# Fitting a nanobody to holo-[acyl-carrier-protein] synthase

The target was bacterial holo-[acyl-carrier-protein] synthase, the enzyme that attaches a phosphopantetheine arm to acyl carrier protein. The site lay mostly across its beta strands, a largely hydrophobic surface with a few polar and charged residues.

Target sequence: MRIIGLGIDLADIARVERVFAKYPRFAERCFTPHEREYAFRFAKPERRLAARFAGKEAVMKSMGTGWRRIRWQDVEITGGGKPTVRVYGTAKRRAEMLGVTGFEVTITHTDKDALVFAIALGEH

Starting nanobody: QLQLVESGGGLVQAGGSMRLSCAASGSISNDAMGWHRQAPGKQRELVAAIFTTITVVDDSVKGRFTISRDNTKNTVYLQMNSLKVEDTAVYYCARYDFSTSLPAYWGQGTQVTVSS

A model of the two together, with the target as the first chain:
Amino acid sequence: MRIIGLGIDLADIARVERVFAKYPRFAERCFTPHEREYAFRFAKPERRLAARFAGKEAVMKSMGTGWRRIRWQDVEITGGGKPTVRVYGTAKRRAEMLGVTGFEVTITHTDKDALVFAIALGEH
Amino acid sequence: QLQLVESGGGLVQAGGSMRLSCAASGSISNDAMGWHRQAPGKQRELVAAIFTTITVVDDSVKGRFTISRDNTKNTVYLQMNSLKVEDTAVYYCARYDFSTSLPAYWGQGTQVTVSS
């Protein structure tokens, strides 16, 4: 597998949580039902969703683009310690255009920030 | 203005080892940093990147190359083992811009030549 693109993001978790609290329809548009259901298995589901939001942005950046071109729900990030990335619709079309066949995402936290590293992978 | 200076390149026999260093003129502890390489006639490509303690490495060098850093010295390292002739390139250190995830600052590069 070859690295086709790199995405990085640093997100202030509390700020993202405040945005989601102020704009709940936006939060609903950002996450699939599966992502929301998974997050609510944790003590701080809003913090986990905020970190996943940064992960989606990093995945989009790894494909040289952003939310203006890719729907938020077309990038799905699920799972525990090693997140799984699935792409659909707009994100899948972009991935196919670039020869991207997979992603790896690492999300780590401090008390205040989510730090995200995403790589877009292709075959040689 | 942040400056990046690579060192440690040179000539090495295939199968050998070499460590590249990238000294930054300022703190890099909260930065995403990477090593890129450009072989003759080819595009510059990402070899390895580091952000905090998270590292990524291209599959062509996985198991052979390791990126690390020493924040007290503001230095990023690329340890290269089991070198192959196809690793011959100019190696560049980069600091990434968070908003675009693209390199914003580049070093001058250091030549690595692997002879058979």
């Amino acid at each position: 597998m070859r690295i086709i693109g790199l995405g990085i993001d640093l997100a202030d978790i509390a700020r993202v949580e405040r945005v989601f609290a102020k704009y709940p329809r936006f939060a609903e548009r950002c996450f699939t039902p599966h992502e929301r259901e998974y997050a609510f298995r944790f003590a701080k589901p809003e913090r986990r969703l905020a970190a996943r939001f940064a992960g989606k942005e990093a995945v989009m950046k790894s494909m040289g683009t952003g939310w203006r071109r890719i729907r938020w729900q077309d990038v799905e990030i699920t799972g525990g310690g090693k997140p799984t990335v699935r792409v659909y619709g707009t994100a899948k079309r972009r991935a196919e255009m670039l020869g991207v066949t997979g992603f790896e995402v690492t999300i780590t936290h401090t008390d205040k920030d989510a730090l995200v590293f995403a790589i877009a992978l292709g075959e040689h | 203005q942040l400056q990046l200076v690579e060192s440690g390149g040179g000539l090495v026999q295939a199968g050998g080892s070499m460590r590249l260093s990238c000294a930054a003129s300022g703190s890099i502890s909260n930065d995403a940093m990477g090593w890129h390489r450009q072989a003759p006639g080819k595009q510059r490509e990402l070899v390895a990147a580091i952000f905090t303690t998270i590292t990524v490495v291209d599959d062509s060098v996985k198991g052979r190359f390791t990126i690390s850093r020493d924040n007290t010295k503001n230095t990023v390292y690329l340890q290269m083992n089991s070198l192959k002739v196809e690793d011959t390139a100019v190696y560049y250190c980069a600091r990434y811009d968070f908003s675009t995830s693209l390199p914003a600052y580049w070093g001058q590069g250091t030549q690595v030549t692997v002879s058979s």

All structures and effects described here were predicted by a model, and none was tested experimentally. Numbering is sequential along each chain and follows no antibody scheme. Each round mutated the reference, meaning the best design so far, and was judged against it.

## Round 1

For F to Y at position 51 with V to I at position 57, the model expected binding to fall sharply. In the binder's CDR2, F51 had rested against target L115, V116 and F117, while V57 only grazed target I3. A hydroxyl may be awkward among those nonpolar side chains, but the variant could not be placed reliably and neither mutation was isolated. The starting design remained the reference.

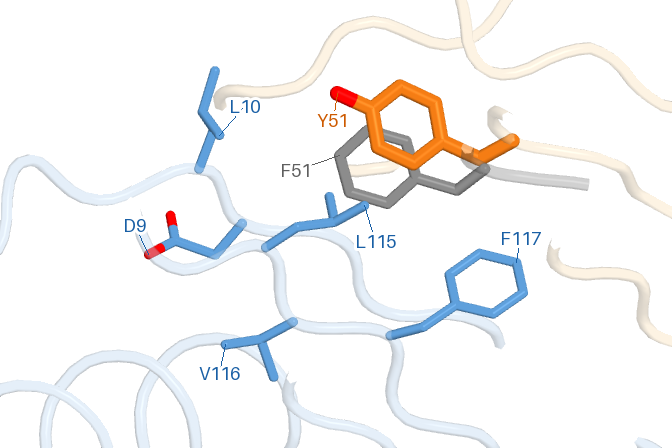
F to Y at binder position 51, with the old side chain gray, the new one orange and target residues, including L115, V116 and F117, blue. Dashes in these pictures mark polar contacts in a single prediction; the text follows the consensus of the predictions, so the two can differ.

## Round 2

Our model suggested that F to A at position 51 hindered recognition of the target. No dependable pose emerged. In this background, removing the ring probably left the target's L115 to F117 stretch poorly covered, and the mutation was dropped.

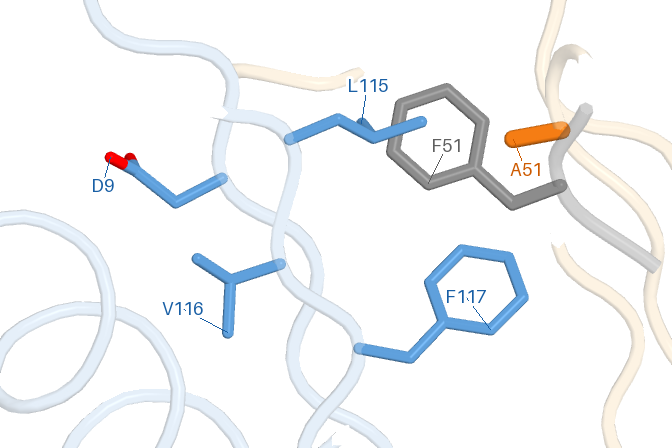
F to A at position 51, beside target D9, L115, V116 and F117.

## Round 3

Had the binder taken on V to W at position 57 and S to W at position 99, the predicted result would have been weaker binding. Both original residues were peripheral, V57 near target I3 and CDR3's S99 near target K61. Two indoles may have been too bulky, though the pose was too uncertain to tell. Neither was kept.

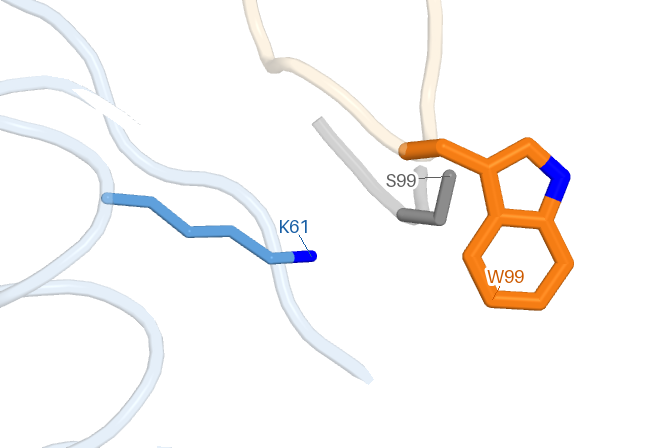
S to W at position 99, beside target K61.

## Round 4

For T to R at position 52 with V to Y at position 57, binding was expected to rise. The arginine kept threonine's packing against target L115 and added a salt bridge to target D113, while the tyrosine only brushed target I3 and I119. Binder I54 took over contacts with target L115 and V116 from F51. Binder D59 lost its hydrogen bond to the target's M1 backbone and came near the like charge of target E104.

Arginine suits a spot where a nonpolar side chain adjoins an acid, so the salt bridge was a plausible cause, though it was not tested alone. Both mutations entered the reference.

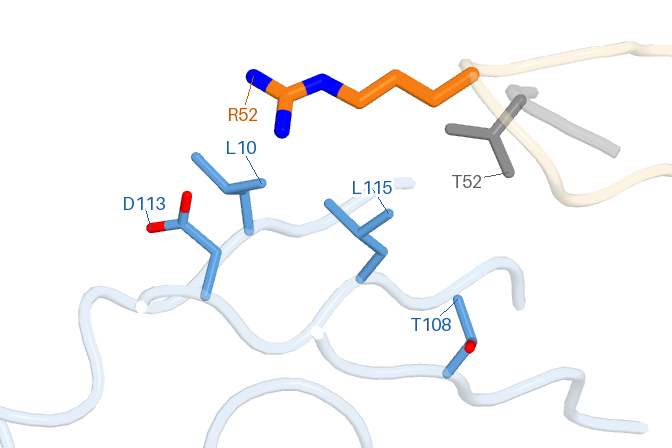
T to R at position 52, with target L10, T108, D113 and L115.

## Round 5

The model suggested that F to L at position 98 with S to G at position 101 severely hindered recognition. In CDR3, F98 had covered target I8, D9 and L10, its backbone hydrogen-bonding to target K61. Binder S101 had nestled against target G7, I8 and K61 and hydrogen-bonded to the I8 backbone. Less packing and a looser loop could explain why no convincing pose formed. The reference stood.

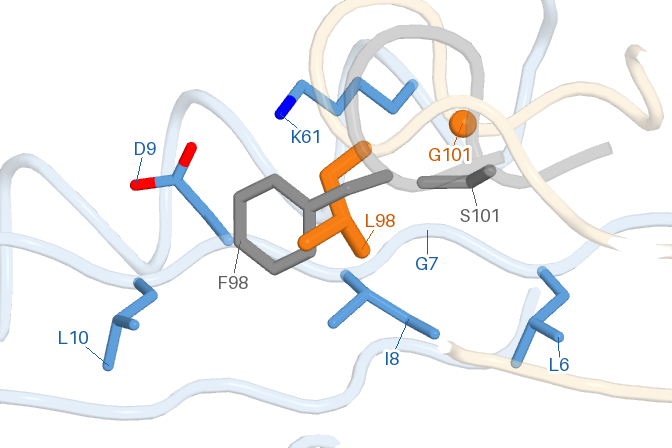
F to L at position 98 and S to G at position 101, with target L6 through L10 and K61.

## Round 6

Had the binder acquired S to R at both positions 99 and 101, the computed result would have been a large loss of binding. Binder S99 had hardly met target K61, but S101 sat close against the target strand. Arginines might crowd that strand or repel the lysine, although there was no reliable pose to check. Both were discarded.

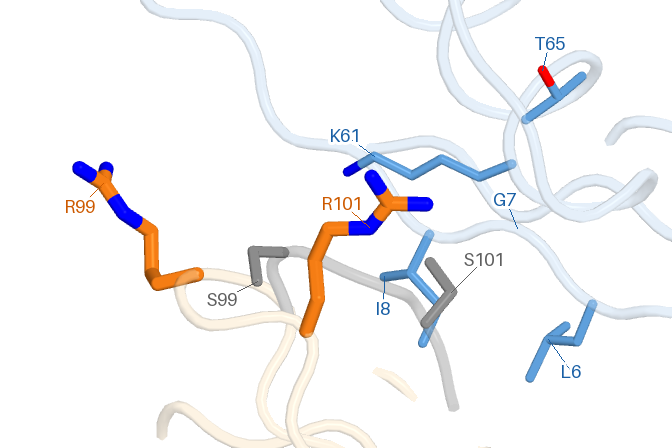
S to R at positions 99 and 101, laid onto the earlier design's pose near target G7, I8, K61 and T65.

## Round 7

For S to F at position 99, the model expected binding to rise. Like serine, phenylalanine only skimmed target K61, and binder D58 lost its packing on target I3. The contacts did not explain the gain, but F99 joined the reference.

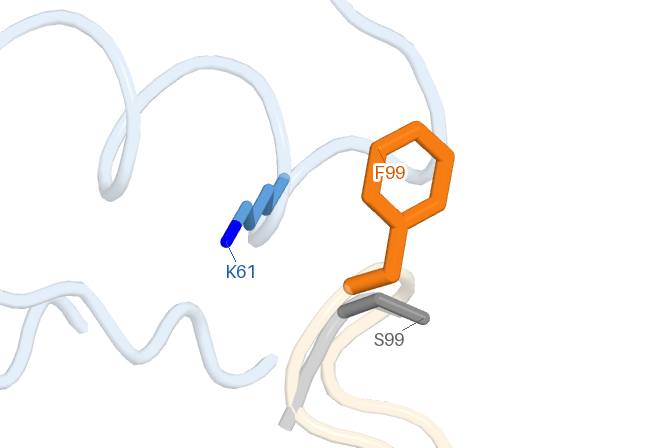
S to F at position 99, beside target K61.

## Round 8

Our model suggested that F to L at position 99 weakened recognition. Leucine made the same glancing contact with target K61, leaving the preference for the ring unexplained. F99 stayed.

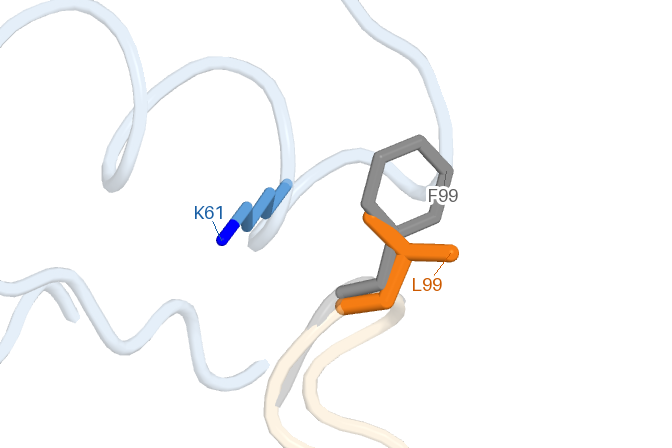
F to L at position 99, beside target K61.

## Round 9

Had the binder taken on Y to F at position 96, a steep loss of predicted binding would have followed. This CDR3 tyrosine had lain against target L6 and I8, and deleting just its hydroxyl left no trustworthy pose. The hydroxyl had no identified partner on the target, so perhaps it supported the loop's own shape. Y96 was retained.

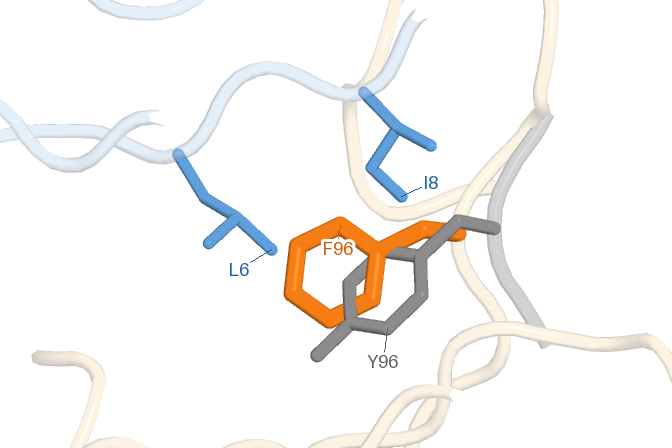
Y to F at position 96, with target L6 and I8.

## Round 10

For F to M at position 51 with S to E at position 101, binding was expected to fall heavily. In the reference, F51 now lay against target I8, L10 and F117, and S101 still held the I8 backbone. A long, charged glutamate may not fit serine's niche, even near target K61, but the pose was unresolved and methionine may have contributed. Neither went forward.

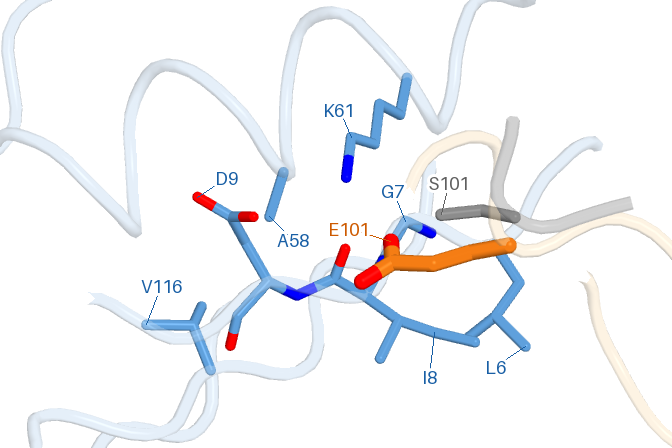
S to E at position 101, laid onto the earlier design's pose near target G7, I8, A58 and K61.

## Round 11

The model suggested that A to V at position 32 with T to D at position 53 greatly impaired recognition. CDR1's A32 had touched target I8, while CDR2's T53 just reached target T108 and L115. Valine may have crowded the first spot, or aspartate brought charge too near a nonpolar surface. No credible pose distinguished these possibilities, and the reference held.

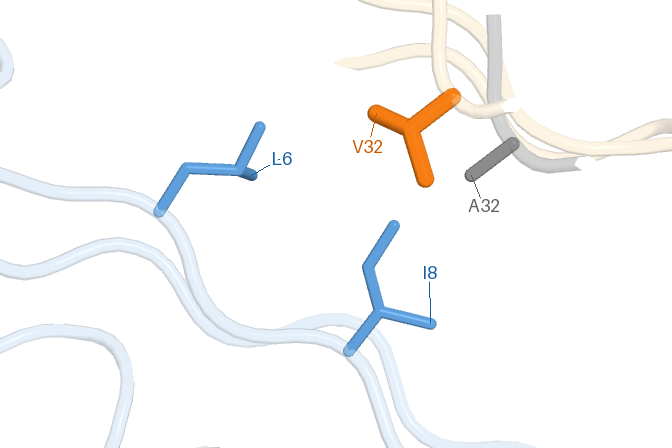
A to V at position 32, with target L6 and I8.

## Round 12

Had the binder adopted F to I at position 98 and S to G at position 101, modelled binding would have been far weaker. Both original residues had gripped the strand around target I8, and the variant found no settled pose. Since glycine also accompanied leucine in round 5, either ring loss or serine loss could account for both results. The pair was rejected.

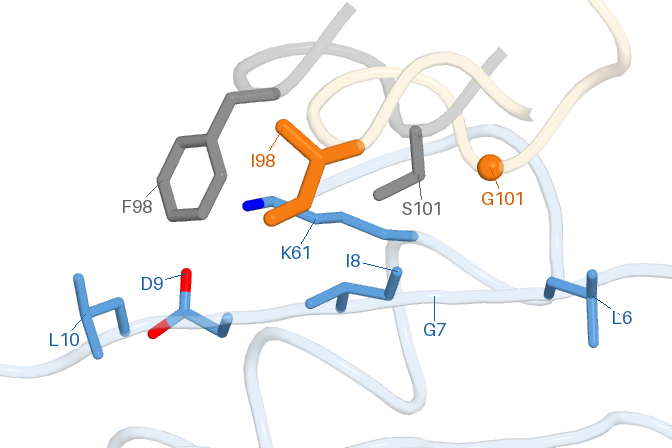
F to I at position 98 and S to G at position 101, with target L6 through L10 and K61.

## Round 13

For F to A at position 51, the model this time expected binding to rise. Alanine kept the contact with target F117 and gave up I8 and L10. Binder D58 gained a hydrogen bond to the target's I3 backbone, while binder R52 and F98 lost contact with target L10 and D9, respectively.

The same mutation had been unfavorable in round 2. With binder R52 and I54 now engaging target D113, L115 and V116, the ring may have become dispensable, and its removal may have let the binder seat differently. A51 entered the reference.

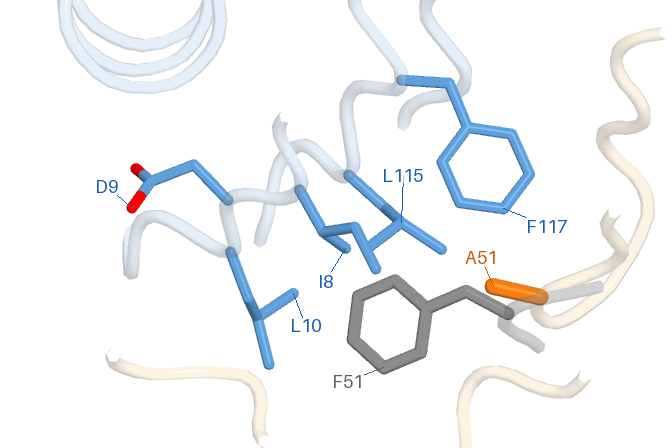
F to A at position 51, with target I8, L10, L115 and F117.

## Round 14

Our model suggested that R to K at position 52 with I to W at position 54 strongly hindered recognition. Binder R52 had paired with target D113, and I54 had fitted among target T106, T108 and L115 through F117. Lysine keeps the charge with less reach, and tryptophan probably overfilled its space, though the variant could not be positioned with confidence. Both were dropped.

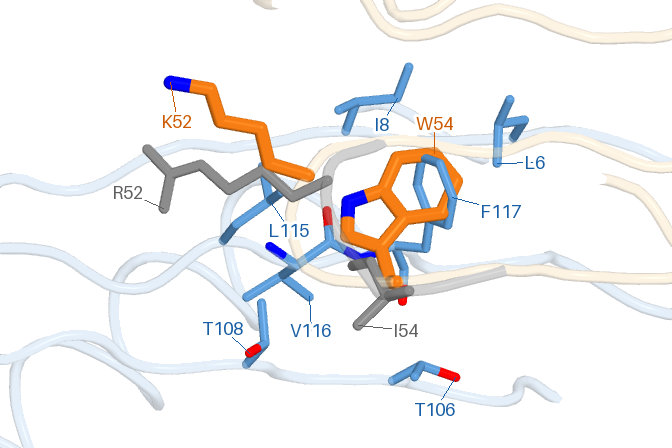
R to K at position 52 and I to W at position 54, laid onto the earlier design's pose near target T106, T108, L115 and F117.

## Round 15

Had the binder taken on F to Y at position 98, the predicted result would have been a loss of binding. Tyrosine preserved the packing on target I8 and the backbone hydrogen bond to target K61, and also reached L115. Its hydroxyl may have paid a desolvation cost among those nonpolar side chains. F98 stayed.

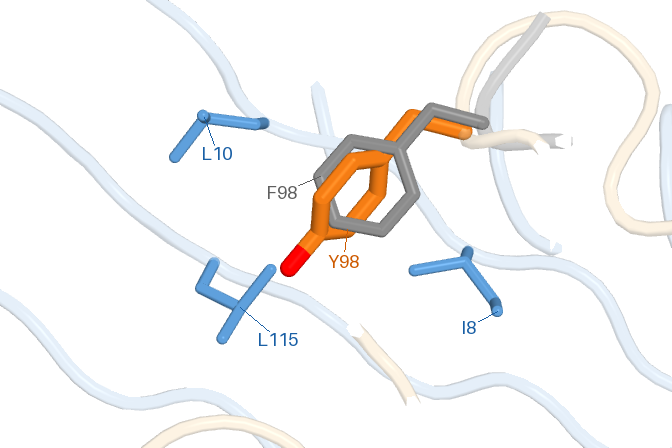
F to Y at position 98, with target I8, L10 and L115.

## Round 16

For Y to M at position 57 with F to S at position 99, binding was expected to improve. Methionine grazed target I3 without tyrosine's faint contact with I119, and the restored serine remained marginal to target K61. These contacts offered no explanation. Round 7 had favored phenylalanine over serine, which hinted that methionine helped, but the background had since changed. Both mutations entered the reference.

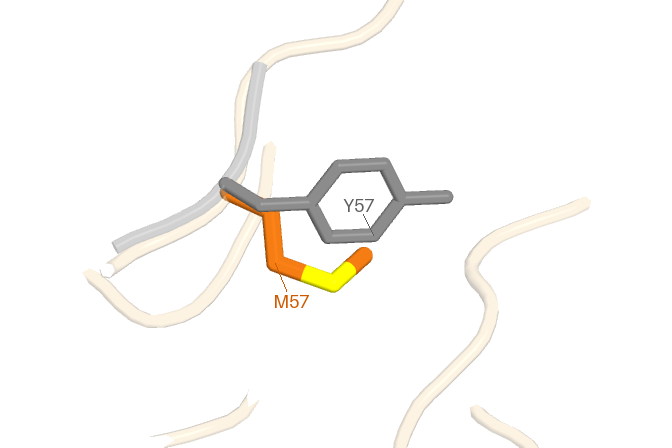
Y to M at position 57, with no target residue close enough to draw.

## Round 17

The model suggested that V to F at position 56 with D to Y at position 58 badly hindered recognition. Phenylalanine met the same target residues as valine, F117 and I119, while tyrosine replaced the hydrogen bond to the target's I3 backbone with simple packing. Binder L46 and S101 lost packing on target I3 and I8, respectively, binder T53 lost a hydrogen bond to target T108, and binder D59 approached the like-charged target E104. The added bulk seemed to have shifted the whole interface, and neither mutation was kept.

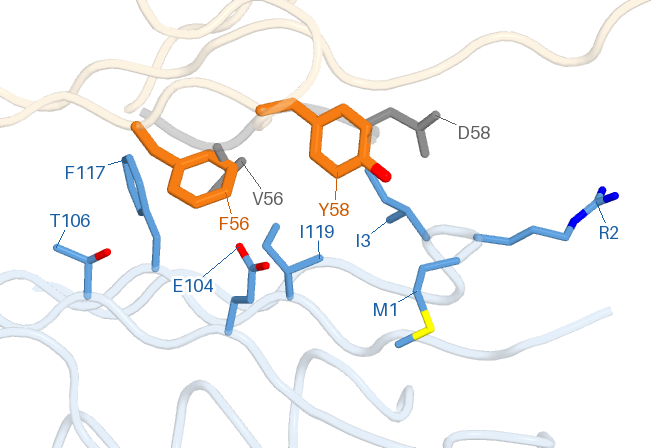
V to F at position 56 and D to Y at position 58, with target I3, E104, F117 and I119.

## Round 18

Had the binder taken on F to A at position 98, computed binding would have dropped sharply. The backbone hydrogen bond to target K61 survived, but packing on target I8 and L115 vanished, as did binder T53's hydrogen bond to target T108. The backbone bond apparently could not compensate for the missing ring, and the reference stood.

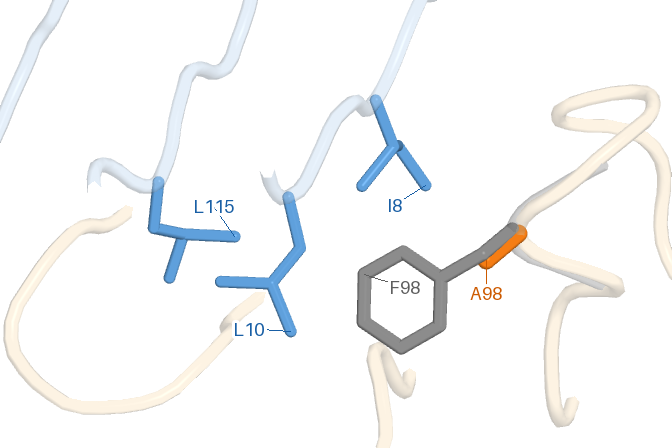
F to A at position 98, with target I8, L10 and L115.

## What this target wants

The best design was the reference from round 16, with a confidently modelled interface and far better predicted binding than the start. It carried F to A at position 51, T to R at position 52 and V to M at position 57.

Final nanobody: QLQLVESGGGLVQAGGSMRLSCAASGSISNDAMGWHRQAPGKQRELVAAIARTITVMDDSVKGRFTISRDNTKNTVYLQMNSLKVEDTAVYYCARYDFSTSLPAYWGQGTQVTVSS

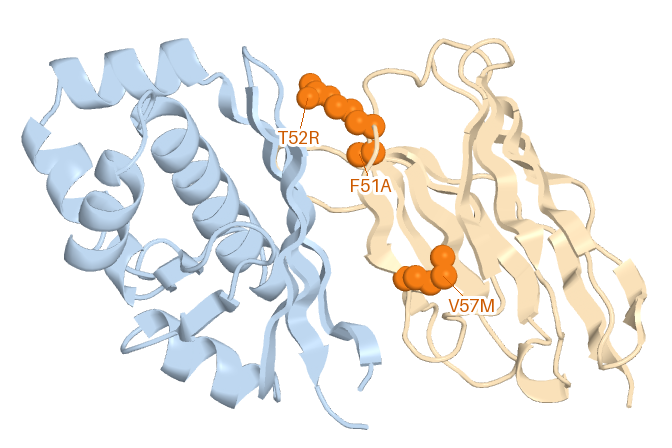
The whole final complex, with the target pale blue, the binder pale orange and side chains that differ from the start as orange spheres.

The predictions favored close hydrophobic cover of the target's strands. Binder Y96 and F98 lay over target I8 and its neighbors, and each preferred its own ring, tyrosine at 96 and phenylalanine at 98. Binder A32 and framework L46 extended that cover, while the compact aliphatic A49, A51, I54 and V56 surrounded target F117. Alanine at 51 was favored only after other positions had changed.

The favored polar anchors were binder R52 to target D113, T53 to target T108, and the short D58 and S101 to the target backbone at I3 and I8. Binder positions 57 and 99 lay at the margin, where contacts were a poor guide. The predictions argued against shrinking F98 and, with the caveat that these mutations came in pairs, against replacing S101 or adding bulk at 32, 54, 56 or 58.